Client: I have a nanobody designed against the bacterial UPF0102 protein HUE56_10815.

The target is: MTDLDARRLRAESLGRRAEALCRLSLRLRGYRILASRLRTPMGEIDIVAKRGKTIAIVEVKARGDWDTANEALNARQRGRLARAAHAFLGANPRYAGYVLRFDVMLVTPWAWPRHLVDAWRL

The starting design is: QLQLVESGGGLVQAGGSLRLSCTASGSTYSMGWFRQGPGKEREFVAYIFWSNGDTYYADSVKGRFTISRDNAKNTLYLQMNSLKSEDTAVYYCAALTSGYNAKAVWGKGTRVTVSS

The predicted pose of the binder on its target:
Amino acid sequence: MTDLDARRLRAESLGRRAEALCRLSLRLRGYRILASRLRTPMGEIDIVAKRGKTIAIVEVKARGDWDTANEALNARQRGRLARAAHAFLGANPRYAGYVLRFDVMLVTPWAWPRHLVDAWRL
Amino acid sequence: QLQLVESGGGLVQAGGSLRLSCTASGSTYSMGWFRQGPGKEREFVAYIFWSNGDTYYADSVKGRFTISRDNAKNTLYLQMNSLKSEDTAVYYCAALTSGYNAKAVWGKGTRVTVSS
Repeated sequence: MTDLDARRLRAESLGRRAEALCRLSLRLRGYRILASRLRTPMGEIDIVAKRGKTIAIVEVKARGDWDTANEALNARQRGRLARAAHAFLGANPRYAGYVLRFDVMLVTPWAWPRHLVDAWRL
Repeated sequence: QLQLVESGGGLVQAGGSLRLSCTASGSTYSMGWFRQGPGKEREFVAYIFWSNGDTYYADSVKGRFTISRDNAKNTLYLQMNSLKSEDTAVYYCAALTSGYNAKAVWGKGTRVTVSS
């Protein structure tokens, strides 16, 4: 096994752990996970979660990426998430009338995920 | 509350055309058309972002359908050309609202029947 292969495998394992911690954090906060890595005809959503009459569309990001994100990249990602959220609701009419909220969860290797509720609005 | 009113549905022969309209009672972030065929789930047809006019289409309608808007009339259009029997469905106008408590809003739908 090369040193590069070992580093890649460790990075993938840390990514899977971070996503699992995000789901655990949401459950502990009273959310029900409706989907993970959801593919829709109009884009992918990392986590779809529900609490009460709110559907949270959650994007999981490394803290460094969030700190360095610029407006152009964020605007494109926001548009993708809006389209994907609408596709999800089209396929799940029982959630008609629910409030959509767009959240970010920031992950780091050594810390509990930070949940940025209502990170942007449409 | 935002309201969406569709019109323009009807019976048309295959190869024909129809234009659907949807008037919104207020501002939207984005609007689109979805459809639900017999025994099928509601599916994406076409979508437009209100602020910049960017458009998106399902693969099954590309080249045949055109989504457009009239900002002054707060009205969304779907021009449907070269209609096929597979396009038979109830067509729903849809919108995402902006700001605090964003929601998906749906019209009551307008029926399109394509006969062979």

How does it sit on the target?

Consultant: The structures and binding effects here are all computed rather than measured, so they may be mistaken. Numbering runs sequentially along each chain, with no antibody scheme.

The binder's Phe34, Tyr47, Leu96 and Trp106 gather around His86 on a target helix, while its Phe49 and Tyr56 meet target Arg83 a turn earlier. The binder's CDR3 loop reaches target Val99, Leu100, Arg121 and Leu122, with backbone hydrogen bonds from binder Gly99 to Leu122 and from binder Ala102 to Leu100.

Client: What does Ala104Val do in the binder?

Consultant: That candidate scores far below the starting design. Ala104 rests against Leu89 of the target helix, and with valine the model finds no reliable placement for the binder. A branched side chain may be too bulky here.

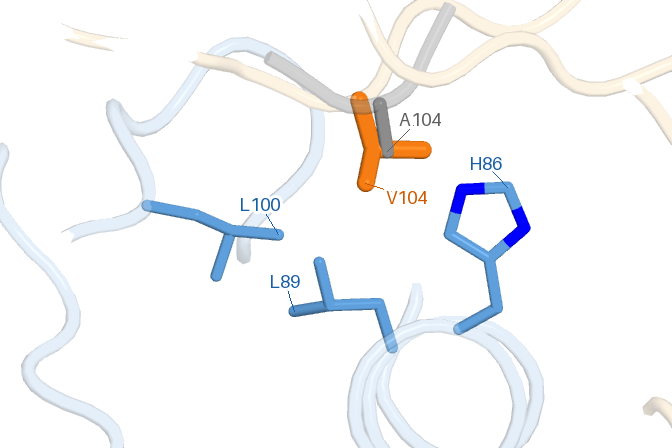
Ala104Val, with the old side chain in gray, the new one in orange, and target His86, Leu89 and Leu100 in blue. In every panel, a dashed line is a polar contact in that particular model; the text follows the consensus of the predictions, so the two can differ.

Client: And Lys103Val?

Consultant: It is much less likely to bind, by the model. Lys103 lies against Val99 on a target strand, and the docking becomes uncertain without it. Lysine's long hydrocarbon stem may offer a reach that valine lacks.

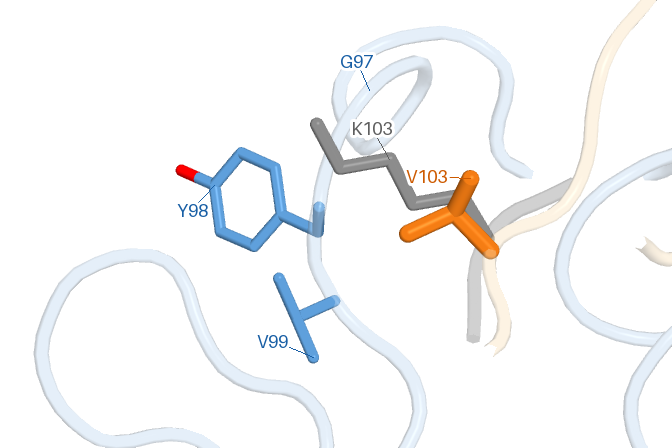
Lys103Val, laid onto the earlier design's pose, with target Gly97, Tyr98 and Val99.

Client: How about Tyr47Thr?

Consultant: The change is predicted to be strongly deleterious. Tyr47 contacts target Met42, Arg83 and His86 and hydrogen-bonds to that histidine. Threonine gives no dependable pose, perhaps because it is too short to span those residues.

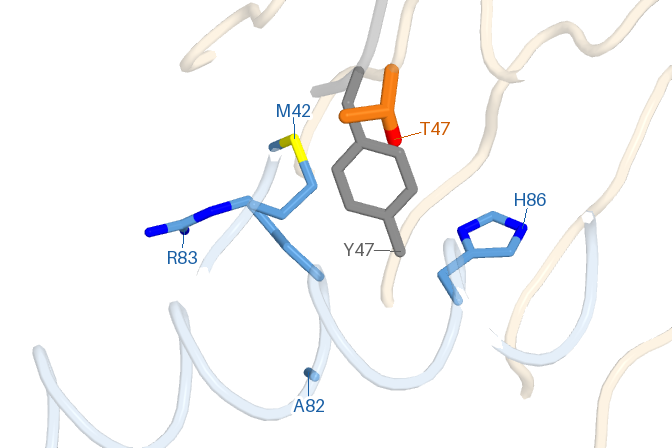
Tyr47Thr beside target Met42, Ala82, Arg83 and His86.

Client: What happens with Ala95Tyr?

Consultant: It scores far below the parent sequence, which is still the starting design. Ala95, at the base of CDR3, only grazes target His86. Tyrosine leaves the complex unresolved, possibly for lack of room for its ring.

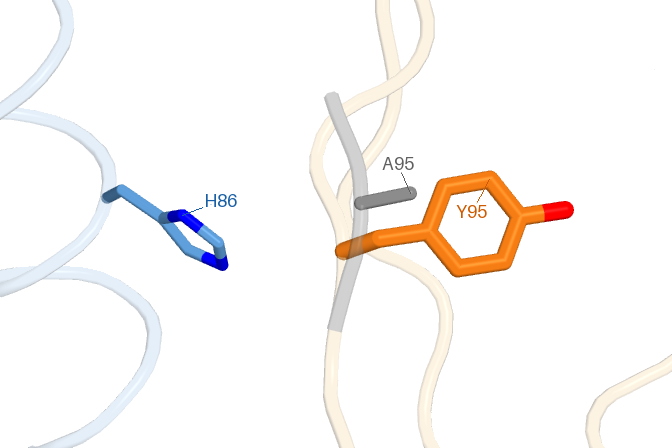
Ala95Tyr near target His86.

Client: And Tyr29Trp?

Consultant: By the model, binding becomes much less likely. Tyr29 leans on the target's terminal Leu122, whereas the tryptophan candidate has no trustworthy placement. Being aromatic is apparently not enough, and the larger ring system may fit poorly.

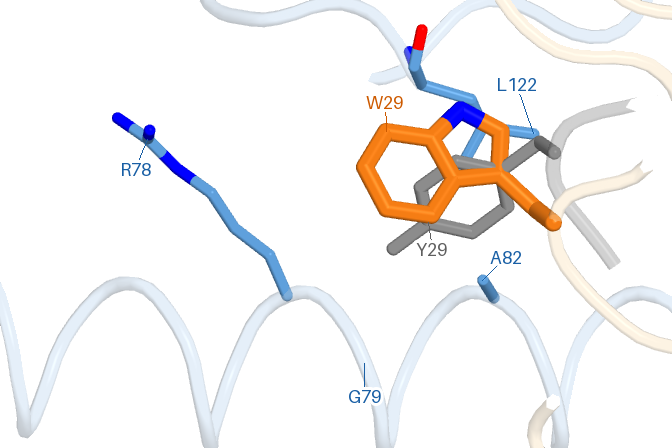
Tyr29Trp with target Arg78, Gly79, Ala82 and Leu122.

Client: What about Tyr47Asn?

Consultant: This one scores below the parent sequence. Asparagine can form hydrogen bonds, but it presumably cannot cover target Met42, Arg83 and His86 as the ring does. No clear binding arrangement emerges.

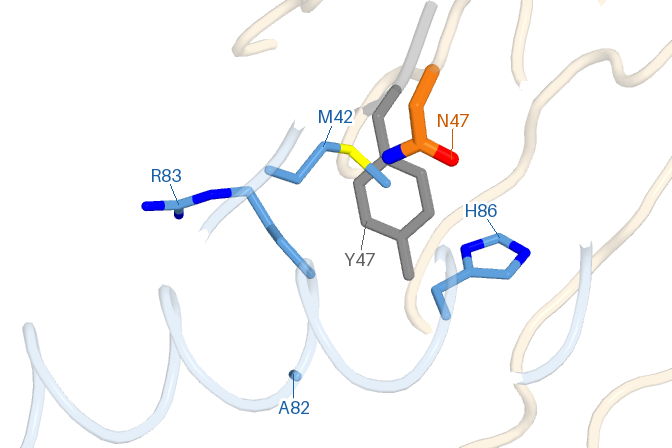
Tyr47Asn beside target Met42, Ala82, Arg83 and His86.

Client: How does Asp54Glu fare?

Consultant: It is predicted to be beneficial, and this candidate becomes the parent sequence. The change keeps the negative charge in CDR2 and lengthens the side chain by a methylene group. Neither residue touches the target consistently, so the contacts don't explain the gain.

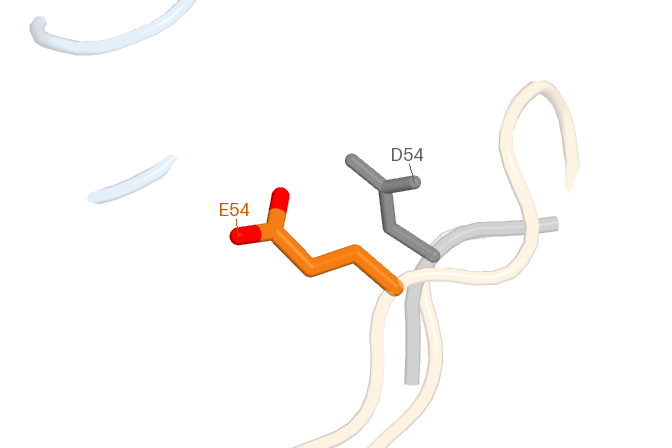
Asp54Glu, with no target residue close enough to be drawn.

Client: What does Ala104Val do with Glu54 in place?

Consultant: It scores far below the new parent sequence. Alanine's contact with target Leu89 again gives way to an uncertain pose. The same result in both backgrounds supports the idea of a tight space.

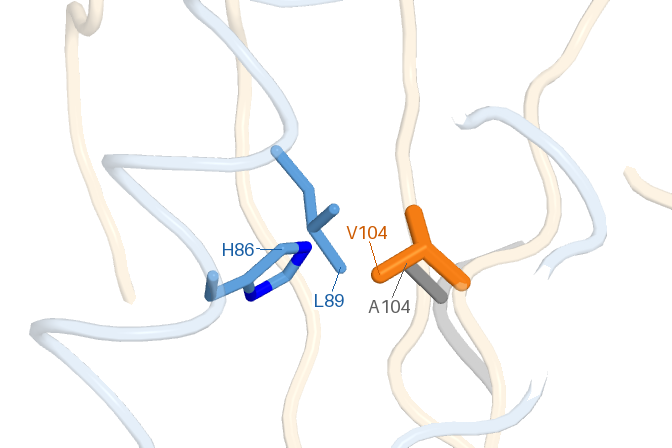
Ala104Val near target His86 and Leu89.

Client: And Asn101Gly?

Consultant: That is predicted to be neutral, and it is not carried forward. Asn101 sits against target Val99, while glycine only brushes Val99 and Leu100. The asparagine side chain seems to contribute little.

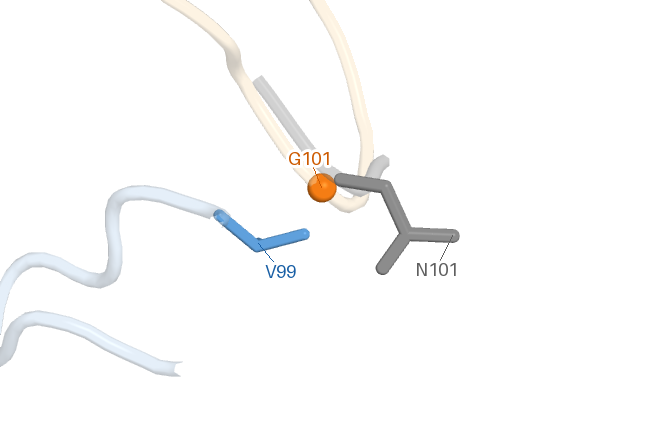
Asn101Gly next to target Val99.

Client: What about Tyr56Asp?

Consultant: The candidate is far less likely to bind, by the model. Tyr56 lies along target Arg83 and hydrogen-bonds to it, but aspartate contacts target Met42 instead. An acid might look like a natural partner for arginine, yet the tyrosine's reach and flat face probably matter more.

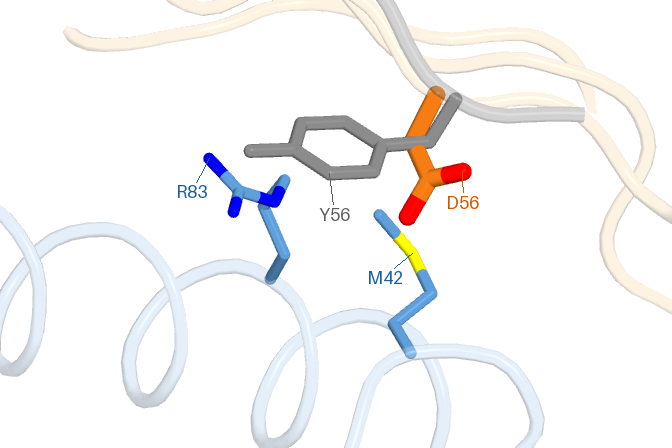
Tyr56Asp with target Met42 and Arg83.

Client: How does Ser98Leu do?

Consultant: It scores far below the parent sequence. Ser98 nestles against target Leu122, and leucine makes only glancing contact there. Extra hydrophobic surface need not mean closer packing, and this loop position may need a small residue.

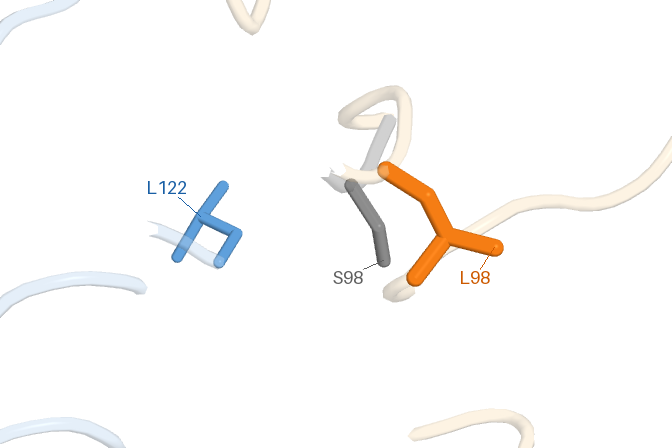
Ser98Leu beside target Leu122.

Client: And Tyr47Gln?

Consultant: A strongly deleterious effect is predicted. Glutamine keeps the hydrogen bond to target His86 but gives up the ring's packing against Met42, Arg83 and His86. Binder Trp106 also loses His86. Binder Ser30 gains a hydrogen bond to that histidine, and binder Arg42 and Tyr56 pick up target Pro93 and Met42, respectively, but these evidently don't compensate. Together with threonine and asparagine, this suggests that the position needs the ring.

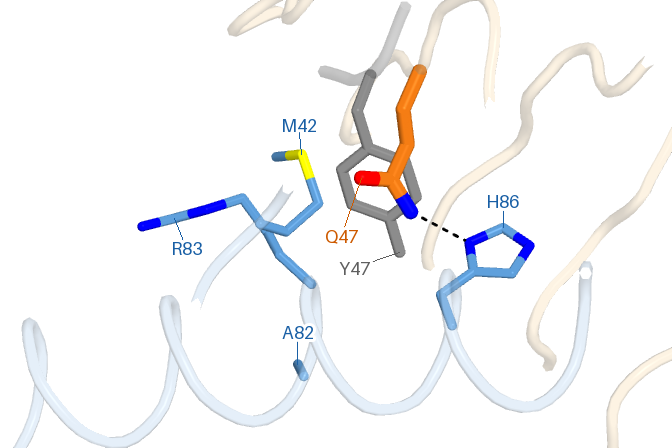
Tyr47Gln beside target Met42, Ala82, Arg83 and His86.

Client: What happens with Leu96Phe?

Consultant: Binding is much less likely, by the model. Leu96 fits among target Ala82, His86 and Leu122, bridging the helix and the chain's end. With phenylalanine the binder cannot be placed reliably, perhaps because the rigid ring overfills that space.

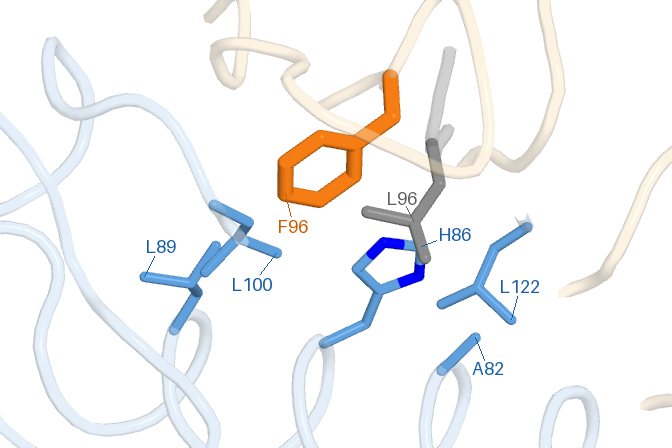
Leu96Phe among target Ala82, His86, Leu89, Leu100 and Leu122.

Client: And Thr97Met?

Consultant: It scores below the parent sequence. Both residues merely skim target Leu122, but with methionine, binder Gly99 loses its backbone hydrogen bond to that leucine. Threonine may help set the shape of CDR3.

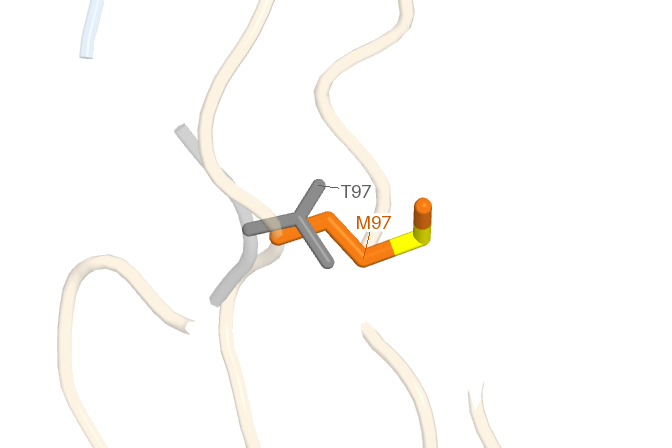
Thr97Met, with no target residue near enough to show.

Client: What about Tyr100Pro?

Consultant: It scores about level with the parent sequence, which stays unchanged. Tyr100 rests on target Arg121, while proline has only faint contact with Arg121 and Val99. The hydrogen bond from binder Gly99 to target Leu122 also goes, as do the contacts of binder Tyr29 with target Ala82 and binder Phe34 with target Gly90. Why these losses cost so little is unclear.

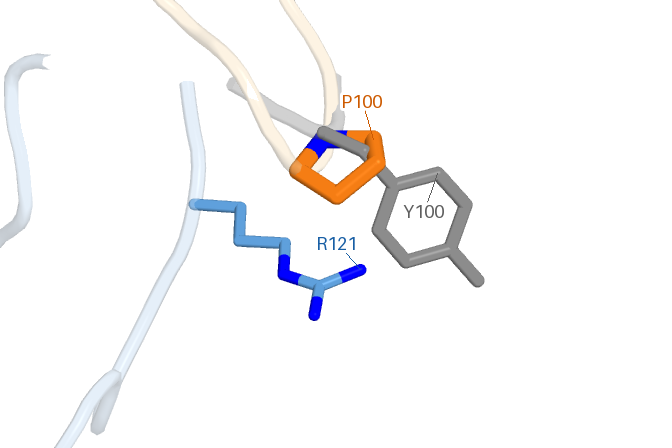
Tyr100Pro next to target Arg121.

Client: How does Thr97Ala fare?

Consultant: The change is predicted to be deleterious. Alanine keeps the same marginal contact with target Leu122, so the interface offers no explanation. Since larger and smaller replacements both fall short, threonine's branching or hydroxyl may support the loop itself.

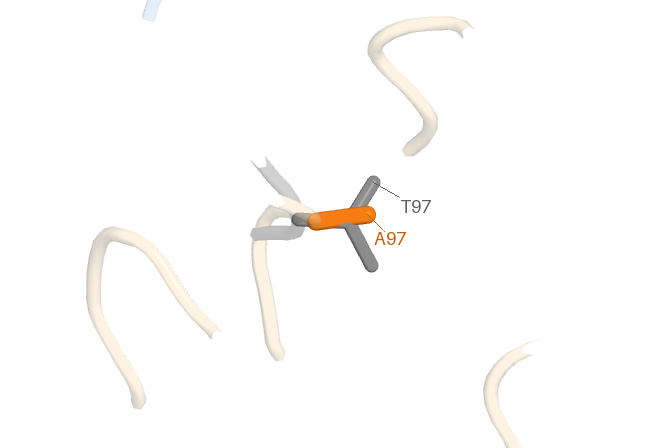
Thr97Ala, with no target residue within drawing range.

Client: And Phe49Gln?

Consultant: This candidate is more likely to bind, by the model, and becomes the parent sequence, retaining Glu54. Phe49 lies against Gly79 and Arg83 of the target helix, whereas glutamine has no lasting target contact.

The surrounding contacts shift. Binder Ser30 replaces Tyr47 as a hydrogen-bond partner of target His86, and binder Arg42 moves from target Gly90 to Pro93. Binder Tyr56 gains target Met42, while binder Leu96 loses target Ala82. Removing the ring may let the binder settle more favorably, although the same new contacts appear with Tyr47Gln, so they cannot be the whole explanation.

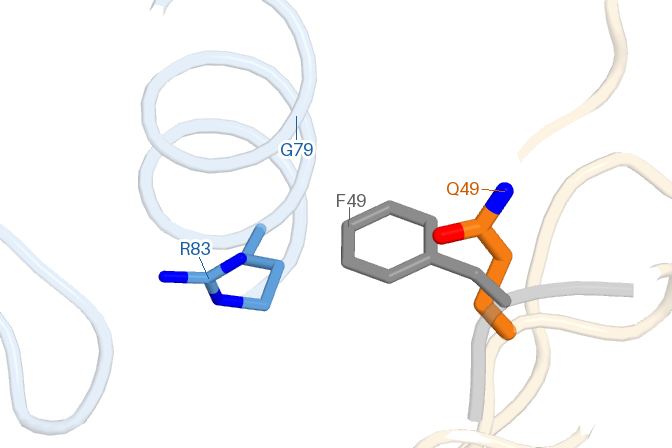
Phe49Gln with target Gly79 and Arg83.

Client: What does Ser98Asp do?

Consultant: It scores far below the parent sequence. Serine's close contact with target Leu122 dwindles to a light touch, as it does with leucine. That a charged and a hydrophobic replacement behave alike points to size or loop geometry.

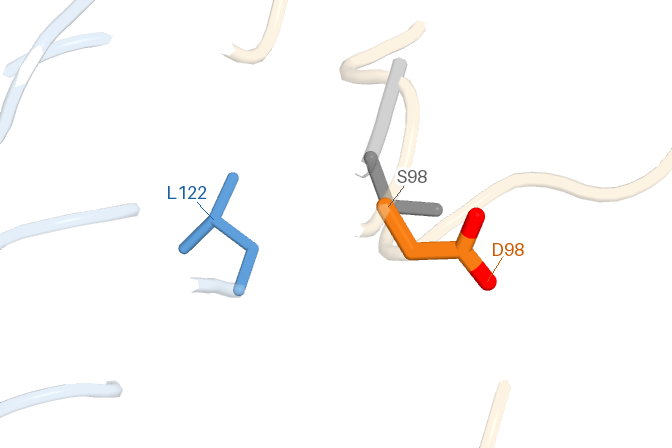
Ser98Asp beside target Leu122.

Client: And Tyr29Ser?

Consultant: That is predicted to be highly deleterious. In this parent sequence Tyr29 contacts target Ala82 and Leu122, and serine leaves the pose in doubt. With tryptophan also disfavored, the site seems to suit a ring of about tyrosine's size.

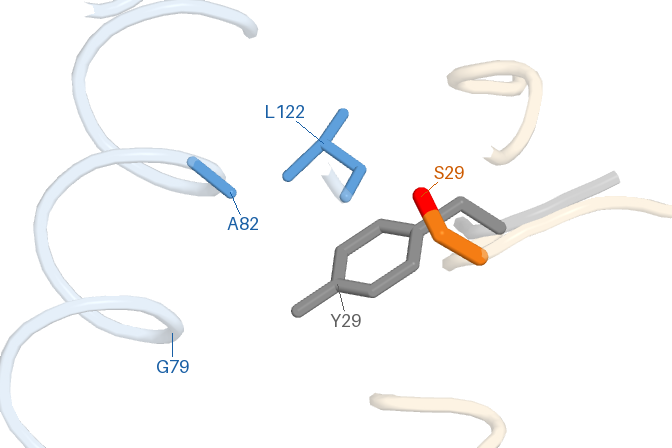
Tyr29Ser with target Gly79, Ala82 and Leu122.

Client: Which design comes out best overall?

Consultant: The one carrying Asp54Glu and Phe49Gln. It scores far above the starting design, though confidence in its predicted interface is only moderate.

Its sequence is: QLQLVESGGGLVQAGGSLRLSCTASGSTYSMGWFRQGPGKEREFVAYIQWSNGETYYADSVKGRFTISRDNAKNTLYLQMNSLKSEDTAVYYCAALTSGYNAKAVWGKGTRVTVSS

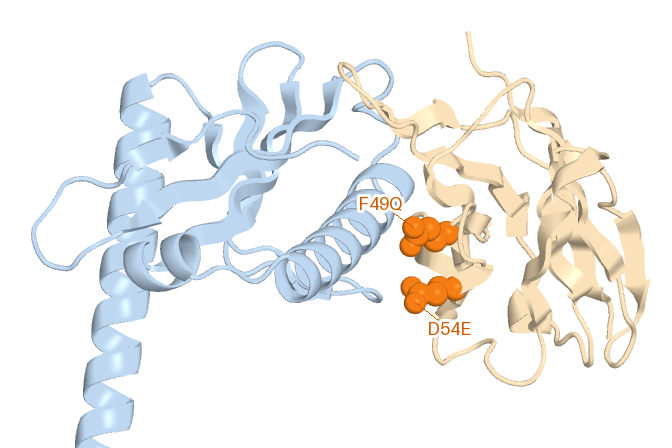
The whole final complex, with the target in pale blue, the binder in pale orange, and the side chains from Asp54Glu and Phe49Gln as orange spheres.

Client: So what does this target want from a binder?

Consultant: The predictions favor a largely aromatic face against the target helix. Binder Tyr47 covers target Met42, Arg83 and His86, and binder Tyr56 gives Arg83 both a ring and a hydrogen bond. Binder Tyr29 and Leu96 link the helix to target Leu122. The binder's Ser30, Phe34 and Trp106 also meet the helix, and its Ala102 backbone bonds to target Leu100, though no candidate tests those positions.

In the binder's CDR3, the predictions favor small residues at 98 and 104, threonine at 97 and the long lysine at 103, while 100 and 101 tolerate the changes tried. Elsewhere they prefer glutamine to phenylalanine at 49 and glutamate to aspartate at 54, although neither preferred residue steadily contacts the target. They argue against trading the tyrosines at 29, 47 or 56 for smaller polar residues, and against adding bulk at 29, 95, 96, 98 or 104.